# Varying a minibinder against a Meloidogyne MYND-type protein

The target is a MYND-type domain-containing protein from Meloidogyne.

Target sequence: MLVFPQMEQSNVEKTAKEVEENVDEGGIRGKCVYCDKKAKVQCEECNKVGKEVLYCSEECLIKDKERHKIFCGIGFKETPGDEVLILVLPDNIETKPYLTKIQYTKGWKVNRKQLETILGETVFGRSYIDVNPRKNKNKHLGVVIGLVYRDDFSKDGSKLNPWVEKIKGNLKGHQWKGPIVAIKRQIGAENVLDIEPSDFTDIVDFFVDYTKKTSTMY

Starting binder: MKGVKIKVYIEDKFVIVEITKGGLTESREMKLDQEVEDVIERIPIPGKSPEVIEEVRKLVKEVLEEYRKQ

A model of the two together, with the target as the first chain:
Amino acid sequence: MLVFPQMEQSNVEKTAKEVEENVDEGGIRGKCVYCDKKAKVQCEECNKVGKEVLYCSEECLIKDKERHKIFCGIGFKETPGDEVLILVLPDNIETKPYLTKIQYTKGWKVNRKQLETILGETVFGRSYIDVNPRKNKNKHLGVVIGLVYRDDFSKDGSKLNPWVEKIKGNLKGHQWKGPIVAIKRQIGAENVLDIEPSDFTDIVDFFVDYTKKTSTMY
Amino acid sequence: MKGVKIKVYIEDKFVIVEITKGGLTESREMKLDQEVEDVIERIPIPGKSPEVIEEVRKLVKEVLEEYRKQ
Repeated sequence: MLVFPQMEQSNVEKTAKEVEENVDEGGIRGKCVYCDKKAKVQCEECNKVGKEVLYCSEECLIKDKERHKIFCGIGFKETPGDEVLILVLPDNIETKPYLTKIQYTKGWKVNRKQLETILGETVFGRSYIDVNPRKNKNKHLGVVIGLVYRDDFSKDGSKLNPWVEKIKGNLKGHQWKGPIVAIKRQIGAENVLDIEPSDFTDIVDFFVDYTKKTSTMY
Repeated sequence: MKGVKIKVYIEDKFVIVEITKGGLTESREMKLDQEVEDVIERIPIPGKSPEVIEEVRKLVKEVLEEYRKQ
């Protein structure tokens, strides 16, 4: 787990776009989801559904294309103060990964029954992804993405997760099975945060890195 | 147990086994009436050395003994 200073809390603002209007020379403010440099271009498909997926260049857009396309065009809903957006990677190819609302209580606890319904299981395993500090404007508070999955997916008859398999491509390694949920949390503040398009890169990188680290076991 | 951190606690009537190695933290939940050996089989891959497994077994037993005294 990445250790962060615990000085200030709150994800100050995930959406720099709310501070700045579009301008004619690209109209884009924010950072490239691939390299974190100042953004100059965007994914137009995501823009059409009201979400910003930003790149510093066409080169980074192209380099990110394979990782991004699994999540491209996913619509986002505004969340009330007692709900949060989570990402679902379903266990079937007919259902594309999607964002959905889940209730949470004060702190960082999401509604367990809703989670049980999505995962089809009552006992969970978790893996934690540290989010790039540059994407978290409040650098004093760490942000992690918690992957939540069926506790016993290796033995309970769950099928390979086809979306993780697409992320892995030709890499051999750990076999993720069953549905998987991603929930974003702010460490130290005990707070849950909406999953944002910029988080998809961290999620993809995690699965790729995890697969590489486990390749000698398969 | 080089470079491995193990944390075992009870939350919301689950025993949580949390293992950190190489900057990666993973956890498994165990119901209070489950056998420790069932949970051990599910321990995340980075933490599955024999030494880690035995320490997890010890900590889970200790946490359950403490919980049942209350």

Every structure and change in binding described here is predicted, not measured.

## 1. Positions 14 and 46

The first variant puts tyrosine in place of the binder's Phe14, which rests against target Arg112 and Val123, and isoleucine in place of Pro46, a loop residue without lasting target contact. Carrying both, the binder is predicted to bind better than its parent, the starting design. Tyr14 hydrogen-bonds to target Arg112 and the Thr122 backbone, while Ile46 finds no steady partner. The added hydroxyl plausibly helps, though neither mutation is tested alone. This variant becomes the parent.

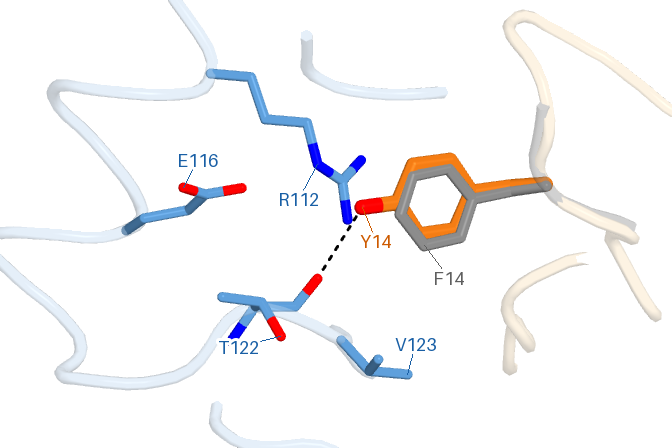
Tyrosine (orange) in place of Phe14 (gray), with target Arg112, Glu116, Thr122 and Val123 in blue. Each close-up shows one of several predicted models, with close polar atoms joined by dashes; only those that persist from model to model count as bonds in the text.

## 2. Position 29

On the binder's third strand, tryptophan goes in place of Glu29, which forms salt bridges with target Arg112 and Arg126 and hydrogen-bonds to the Phe124 backbone. With this mutation, the binder is expected to bind far less tightly. It can no longer be placed reliably, probably because a bulky, neutral ring cannot replace a carboxylate between arginines.

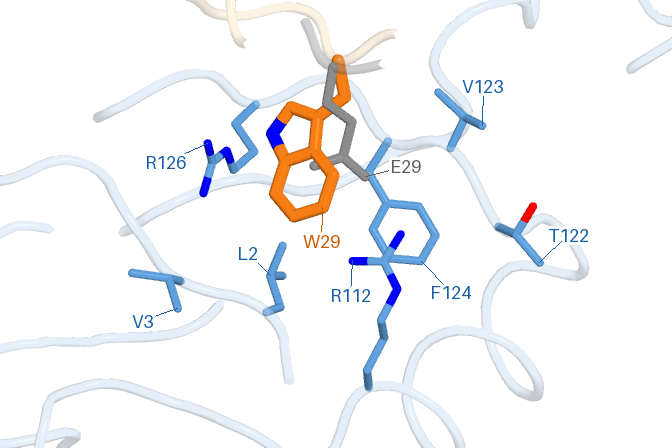
Tryptophan in place of Glu29, near target Arg112, Phe124 and Arg126.

## 3. Positions 11 and 29

Next come isoleucine in place of Glu11, the first-strand partner of target Lys109, and phenylalanine in place of the arginine-bound Glu29. Once both are in the sequence, predicted affinity is much lower. No dependable complex emerges. Losing Glu29 could be enough to explain this, leaving the cost at position 11 unknown.

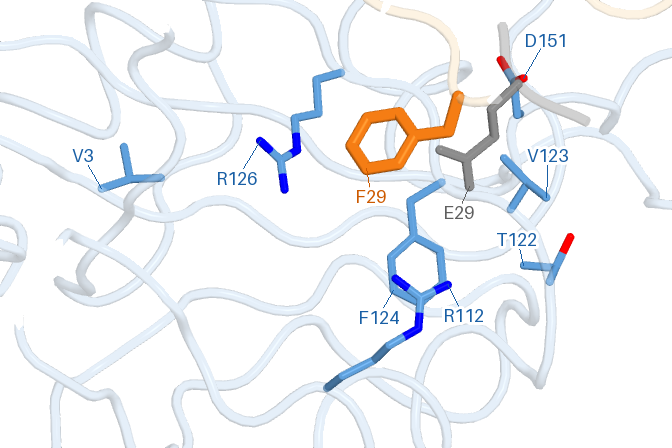
Phenylalanine in place of Glu29, beside target Arg112, Phe124 and Arg126.

## 4. Position 28

Glutamine goes in place of third-strand Arg28, which touches target Gly125, hydrogen-bonds to Tyr149 and pairs with Asp151. Carrying glutamine, the binder is modelled to bind much like the parent. Gln28 lies against Asp151, and the binder shifts, its Arg42 regaining a salt bridge with target Asp152, which may offset the loss. The parent keeps Arg28.

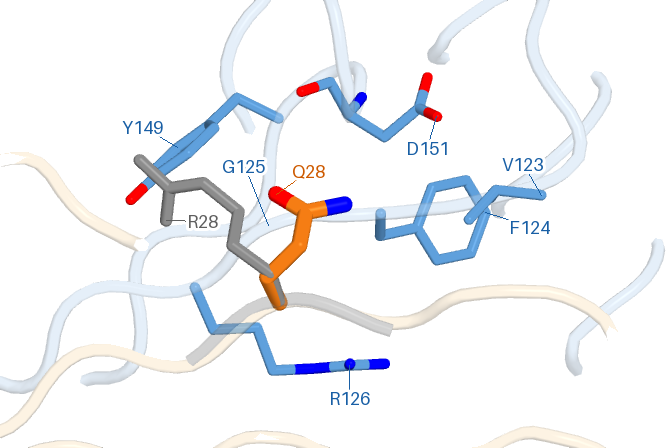
Glutamine in place of Arg28, with target Gly125, Tyr149 and Asp151.

## 5. Position 4

This variant has threonine in place of Val4, a loop residue with no persistent target contact. With threonine, the binder is expected to bind more tightly. Thr4 has no steady contact either, so local interactions do not explain the gain. Elsewhere, binder Gly22 and Leu24 engage target Lys213, Leu24 leaves target Phe206, and binder Glu26 hydrogen-bonds to target Tyr149. Thr4 is carried forward.

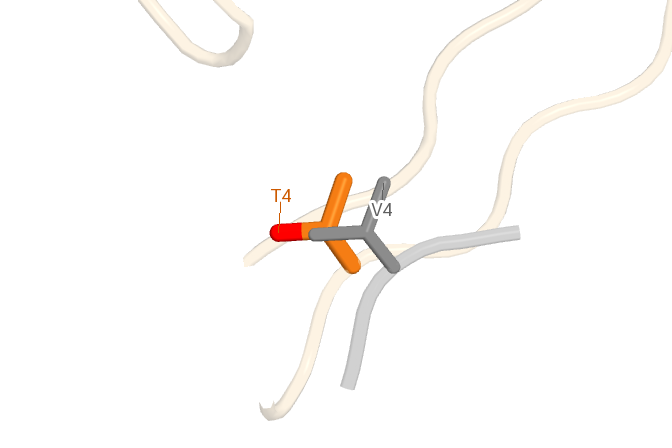
Threonine in place of Val4, with no target residue near enough to show.

## 6. Positions 34 and 46

Two loop residues change: glutamate in place of Gln34, which grazes target Val123, and proline in place of Ile46, which now leans on target Met217. Once these are in, computed affinity is far lower. The binding geometry becomes uncertain. Proline may cost a hydrophobic contact or constrain the loop, but the new charge could also be responsible.

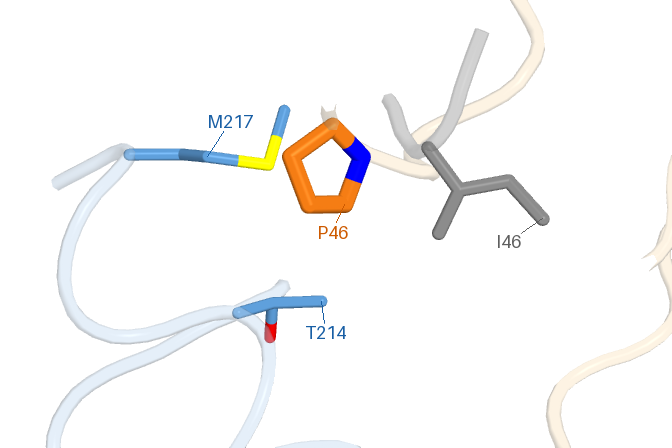
Proline in place of Ile46, near target Thr214 and Met217.

## 7. Positions 9 and 26

Isoleucine goes in place of first-strand Tyr9, which has no regular target partner, and tyrosine in place of third-strand Glu26, which hydrogen-bonds to target Ser127, Tyr149 and Tyr210. Carrying the pair, the binder is predicted to bind far worse than the parent. Tyr26 merely rests against Tyr149. That cluster of hydroxyls likely prefers a compact carboxylate, although position 9 may contribute.

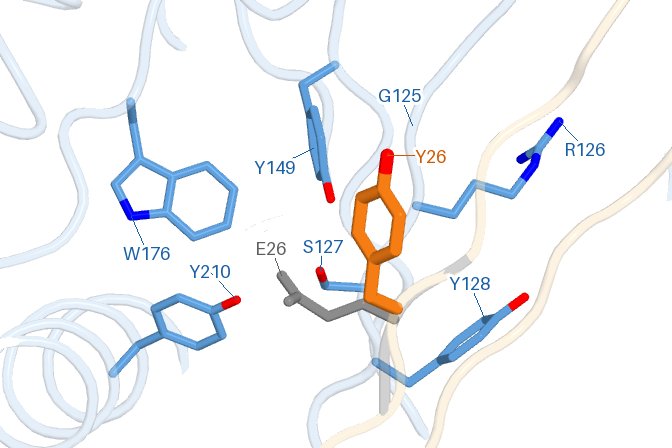
Tyrosine in place of Glu26, among target Ser127, Tyr149 and Tyr210.

## 8. Positions 11 and 28

Here we have phenylalanine in place of Glu11, which lacks a steady contact in this parent, and methionine in place of Arg28, which meets target Gly125 and Tyr149. With both, the binder is expected to bind much less tightly. Phe11 only brushes target Gly107 and Lys109, and Met28 skims target Phe124 and Gly125. Tyr149 loses its hydrogen bonds to binder positions 26 and 28. Since glutamine was tolerated at 28, losing arginine alone seems an insufficient explanation; greasy side chains may suit these polar sites poorly.

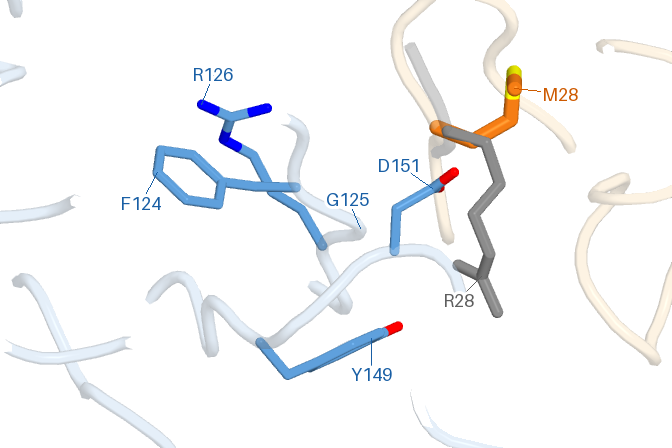
Methionine in place of Arg28, with target Phe124, Gly125 and Tyr149.

## 9. Positions 25 and 45

Tryptophan goes in place of third-strand Thr25, whose backbone pairs with target Tyr128, and phenylalanine in place of loop residue Ile45, which contacts target Thr214, Met217 and Tyr218. Once both are present, predicted affinity is higher. Trp25 keeps the backbone pairing and lies against target Leu2 as well as Tyr128, while Phe45 settles on Met217. The broad indole probably buries more nonpolar surface. Both mutations pass into the parent.

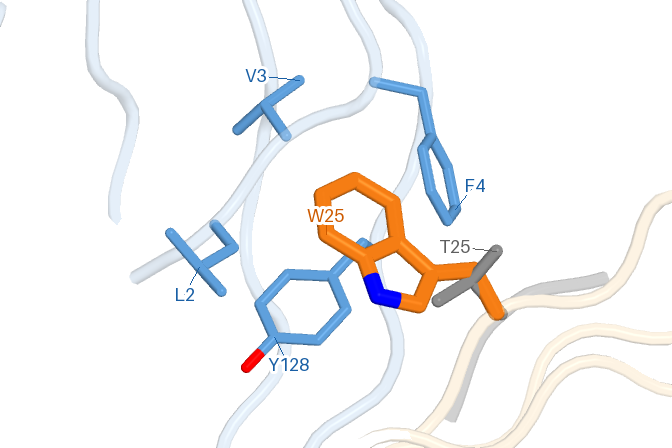
Tryptophan in place of Thr25, beside target Leu2, Phe4 and Tyr128.

## 10. Positions 26 and 45

Now lysine stands in place of Glu26, hydrogen-bonded to target Ser127 and Tyr210, and arginine in place of Phe45, the neighbour of target Met217. Carrying these, the binder is modelled to bind much worse than the parent. It shifts, Lys26 keeps the Tyr210 hydrogen bond but loses the one to Ser127, and Arg45 makes no lasting contact. Weaker hydrogen bonding and lost hydrophobic packing may both matter.

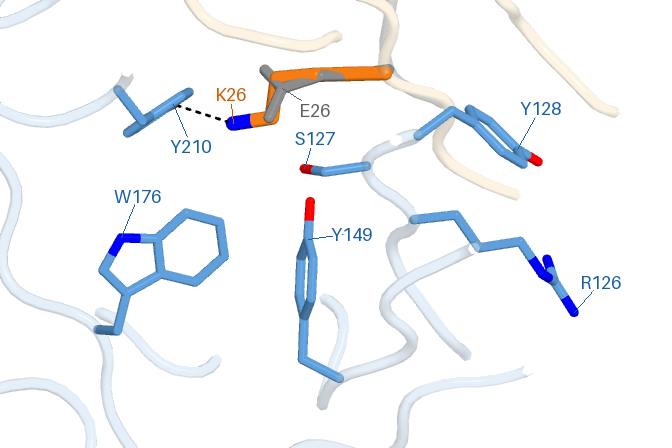
Lysine in place of Glu26, near target Ser127 and Tyr210.

## 11. Positions 25 and 45

Threonine returns in place of Trp25, which covers target Leu2 and Tyr128, with leucine in place of Phe45, which touches target Met217. With these mutations, the binder is expected to bind less tightly. Thr25 holds Tyr128 but loses Leu2, and Leu45 contacts target Thr214 and Tyr218 instead. The smaller side chains probably cover these patches less well.

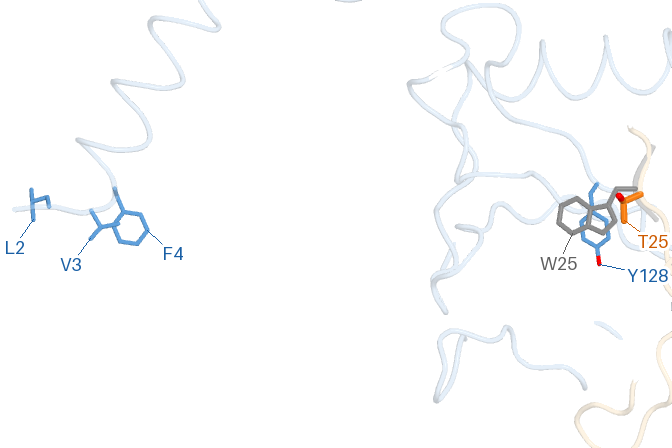
Threonine in place of Trp25, with target Leu2 and Tyr128.

## 12. Positions 14 and 26

Glutamine goes in place of second-strand Tyr14, which hydrogen-bonds to target Arg112 and Thr122, and tyrosine in place of Glu26, the partner of target Ser127 and Tyr210. Once they are in the sequence, computed affinity is far lower. There is no trustworthy arrangement to inspect. Both variants containing Tyr26 fare badly, which casts suspicion on it without isolating it.

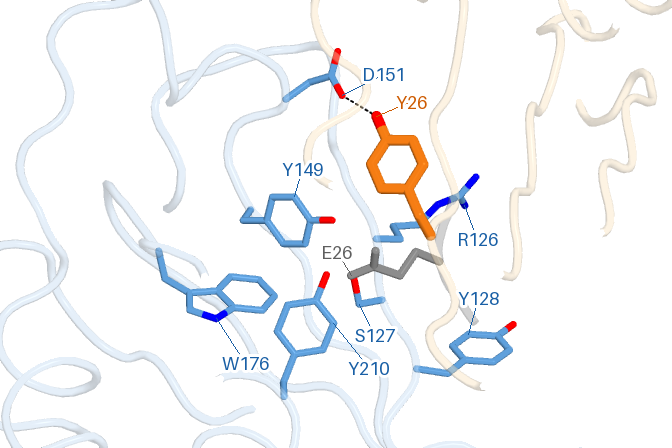
Tyrosine in place of Glu26, beside target Ser127, Tyr149 and Tyr210.

## 13. Position 29

Tryptophan is tried again in place of Glu29, which still bridges target Arg112 and Arg126. Carrying it, the binder is predicted to bind far worse than the parent. Its position on the target is again unresolved, suggesting that the contacts gained since cannot make up for these salt bridges.

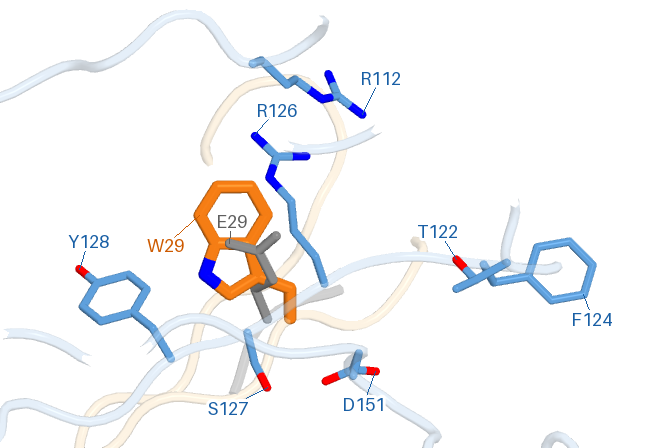
Tryptophan in place of Glu29, with target Arg112, Phe124 and Arg126.

## 14. Positions 25 and 53

This variant has threonine in place of Trp25, which sits on target Leu2 and Tyr128, and alanine in place of Ile53, a second-helix residue without sustained target contact. With both, the binder is expected to bind less tightly. As in variant 11, the Leu2 contact disappears, as does the hydrogen bond from binder Ser27 to Tyr128. The repetition argues for tryptophan, though alanine might also loosen the binder's fold.

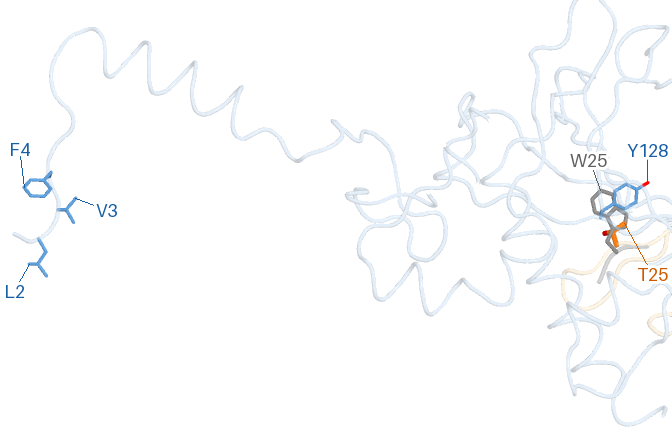
Threonine in place of Trp25, near target Leu2, Phe4 and Tyr128.

## 15. Positions 5 and 24

Tryptophan goes in place of first-strand Lys5, which has no stable target contact, and isoleucine in place of third-strand Leu24, which nestles against target Tyr210 and Lys213. Once both are in, predicted affinity is lower. Ile24 keeps the same neighbours while the binder shifts, so the contacts offer no clear explanation.

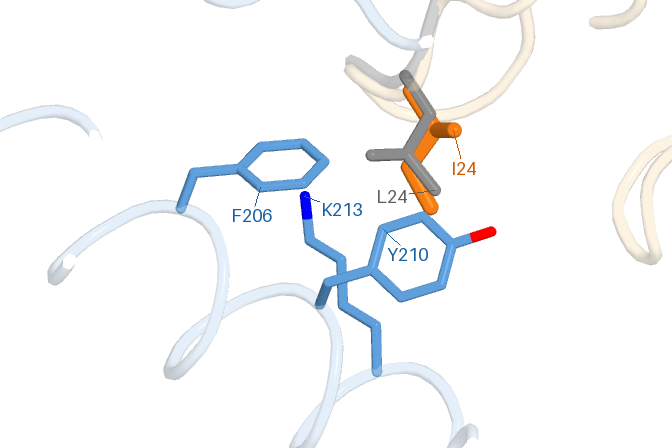
Isoleucine in place of Leu24, with target Phe206, Tyr210 and Lys213.

## What the predictions favor

The best design is variant 9, which has a confidently modelled interface and is predicted to bind far better than the start. It carries Thr4, Tyr14, Trp25, Phe45 and Ile46.

Final binder: MKGTKIKVYIEDKYVIVEITKGGLWESREMKLDQEVEDVIERIPFIGKSPEVIEEVRKLVKEVLEEYRKQ

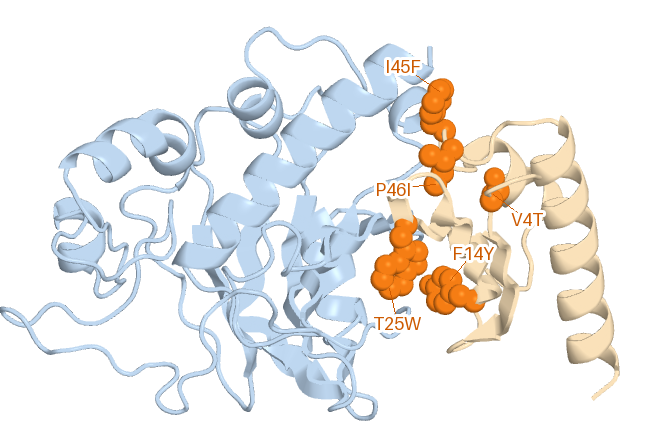
The final complex, with the target pale blue, the binder pale orange and the mutated side chains as orange spheres.

The predictions favor a binder whose third strand pairs with the target backbone at Arg126 and Tyr128. The clearest preference is for glutamate at binder position 29, between target Arg112 and Arg126. Paired mutations also support glutamate at 26 for target Ser127 and Tyr210, a large aromatic at 25 over target Leu2 and Tyr128, and tyrosine at 14 beside target Arg112 and Thr122.

Around this core, the best model sets hydrophobic Leu24 against target Tyr210 and Lys213, and Phe45 against target Met217. It also matches charges: binder Glu11 and Asp12 with target Lys109, binder Glu41 with target Lys155, and binder Arg42 with target Asp151. Position 28 accepts arginine or glutamine, and threonine is favored at 4 for reasons that remain unclear.

Above all, the predictions argue against an aromatic at 29. With less certainty about individual blame, they disfavor tyrosine or lysine at 26, a small residue at 25, arginine at 45, and hydrophobic replacements at 11 and 28 together.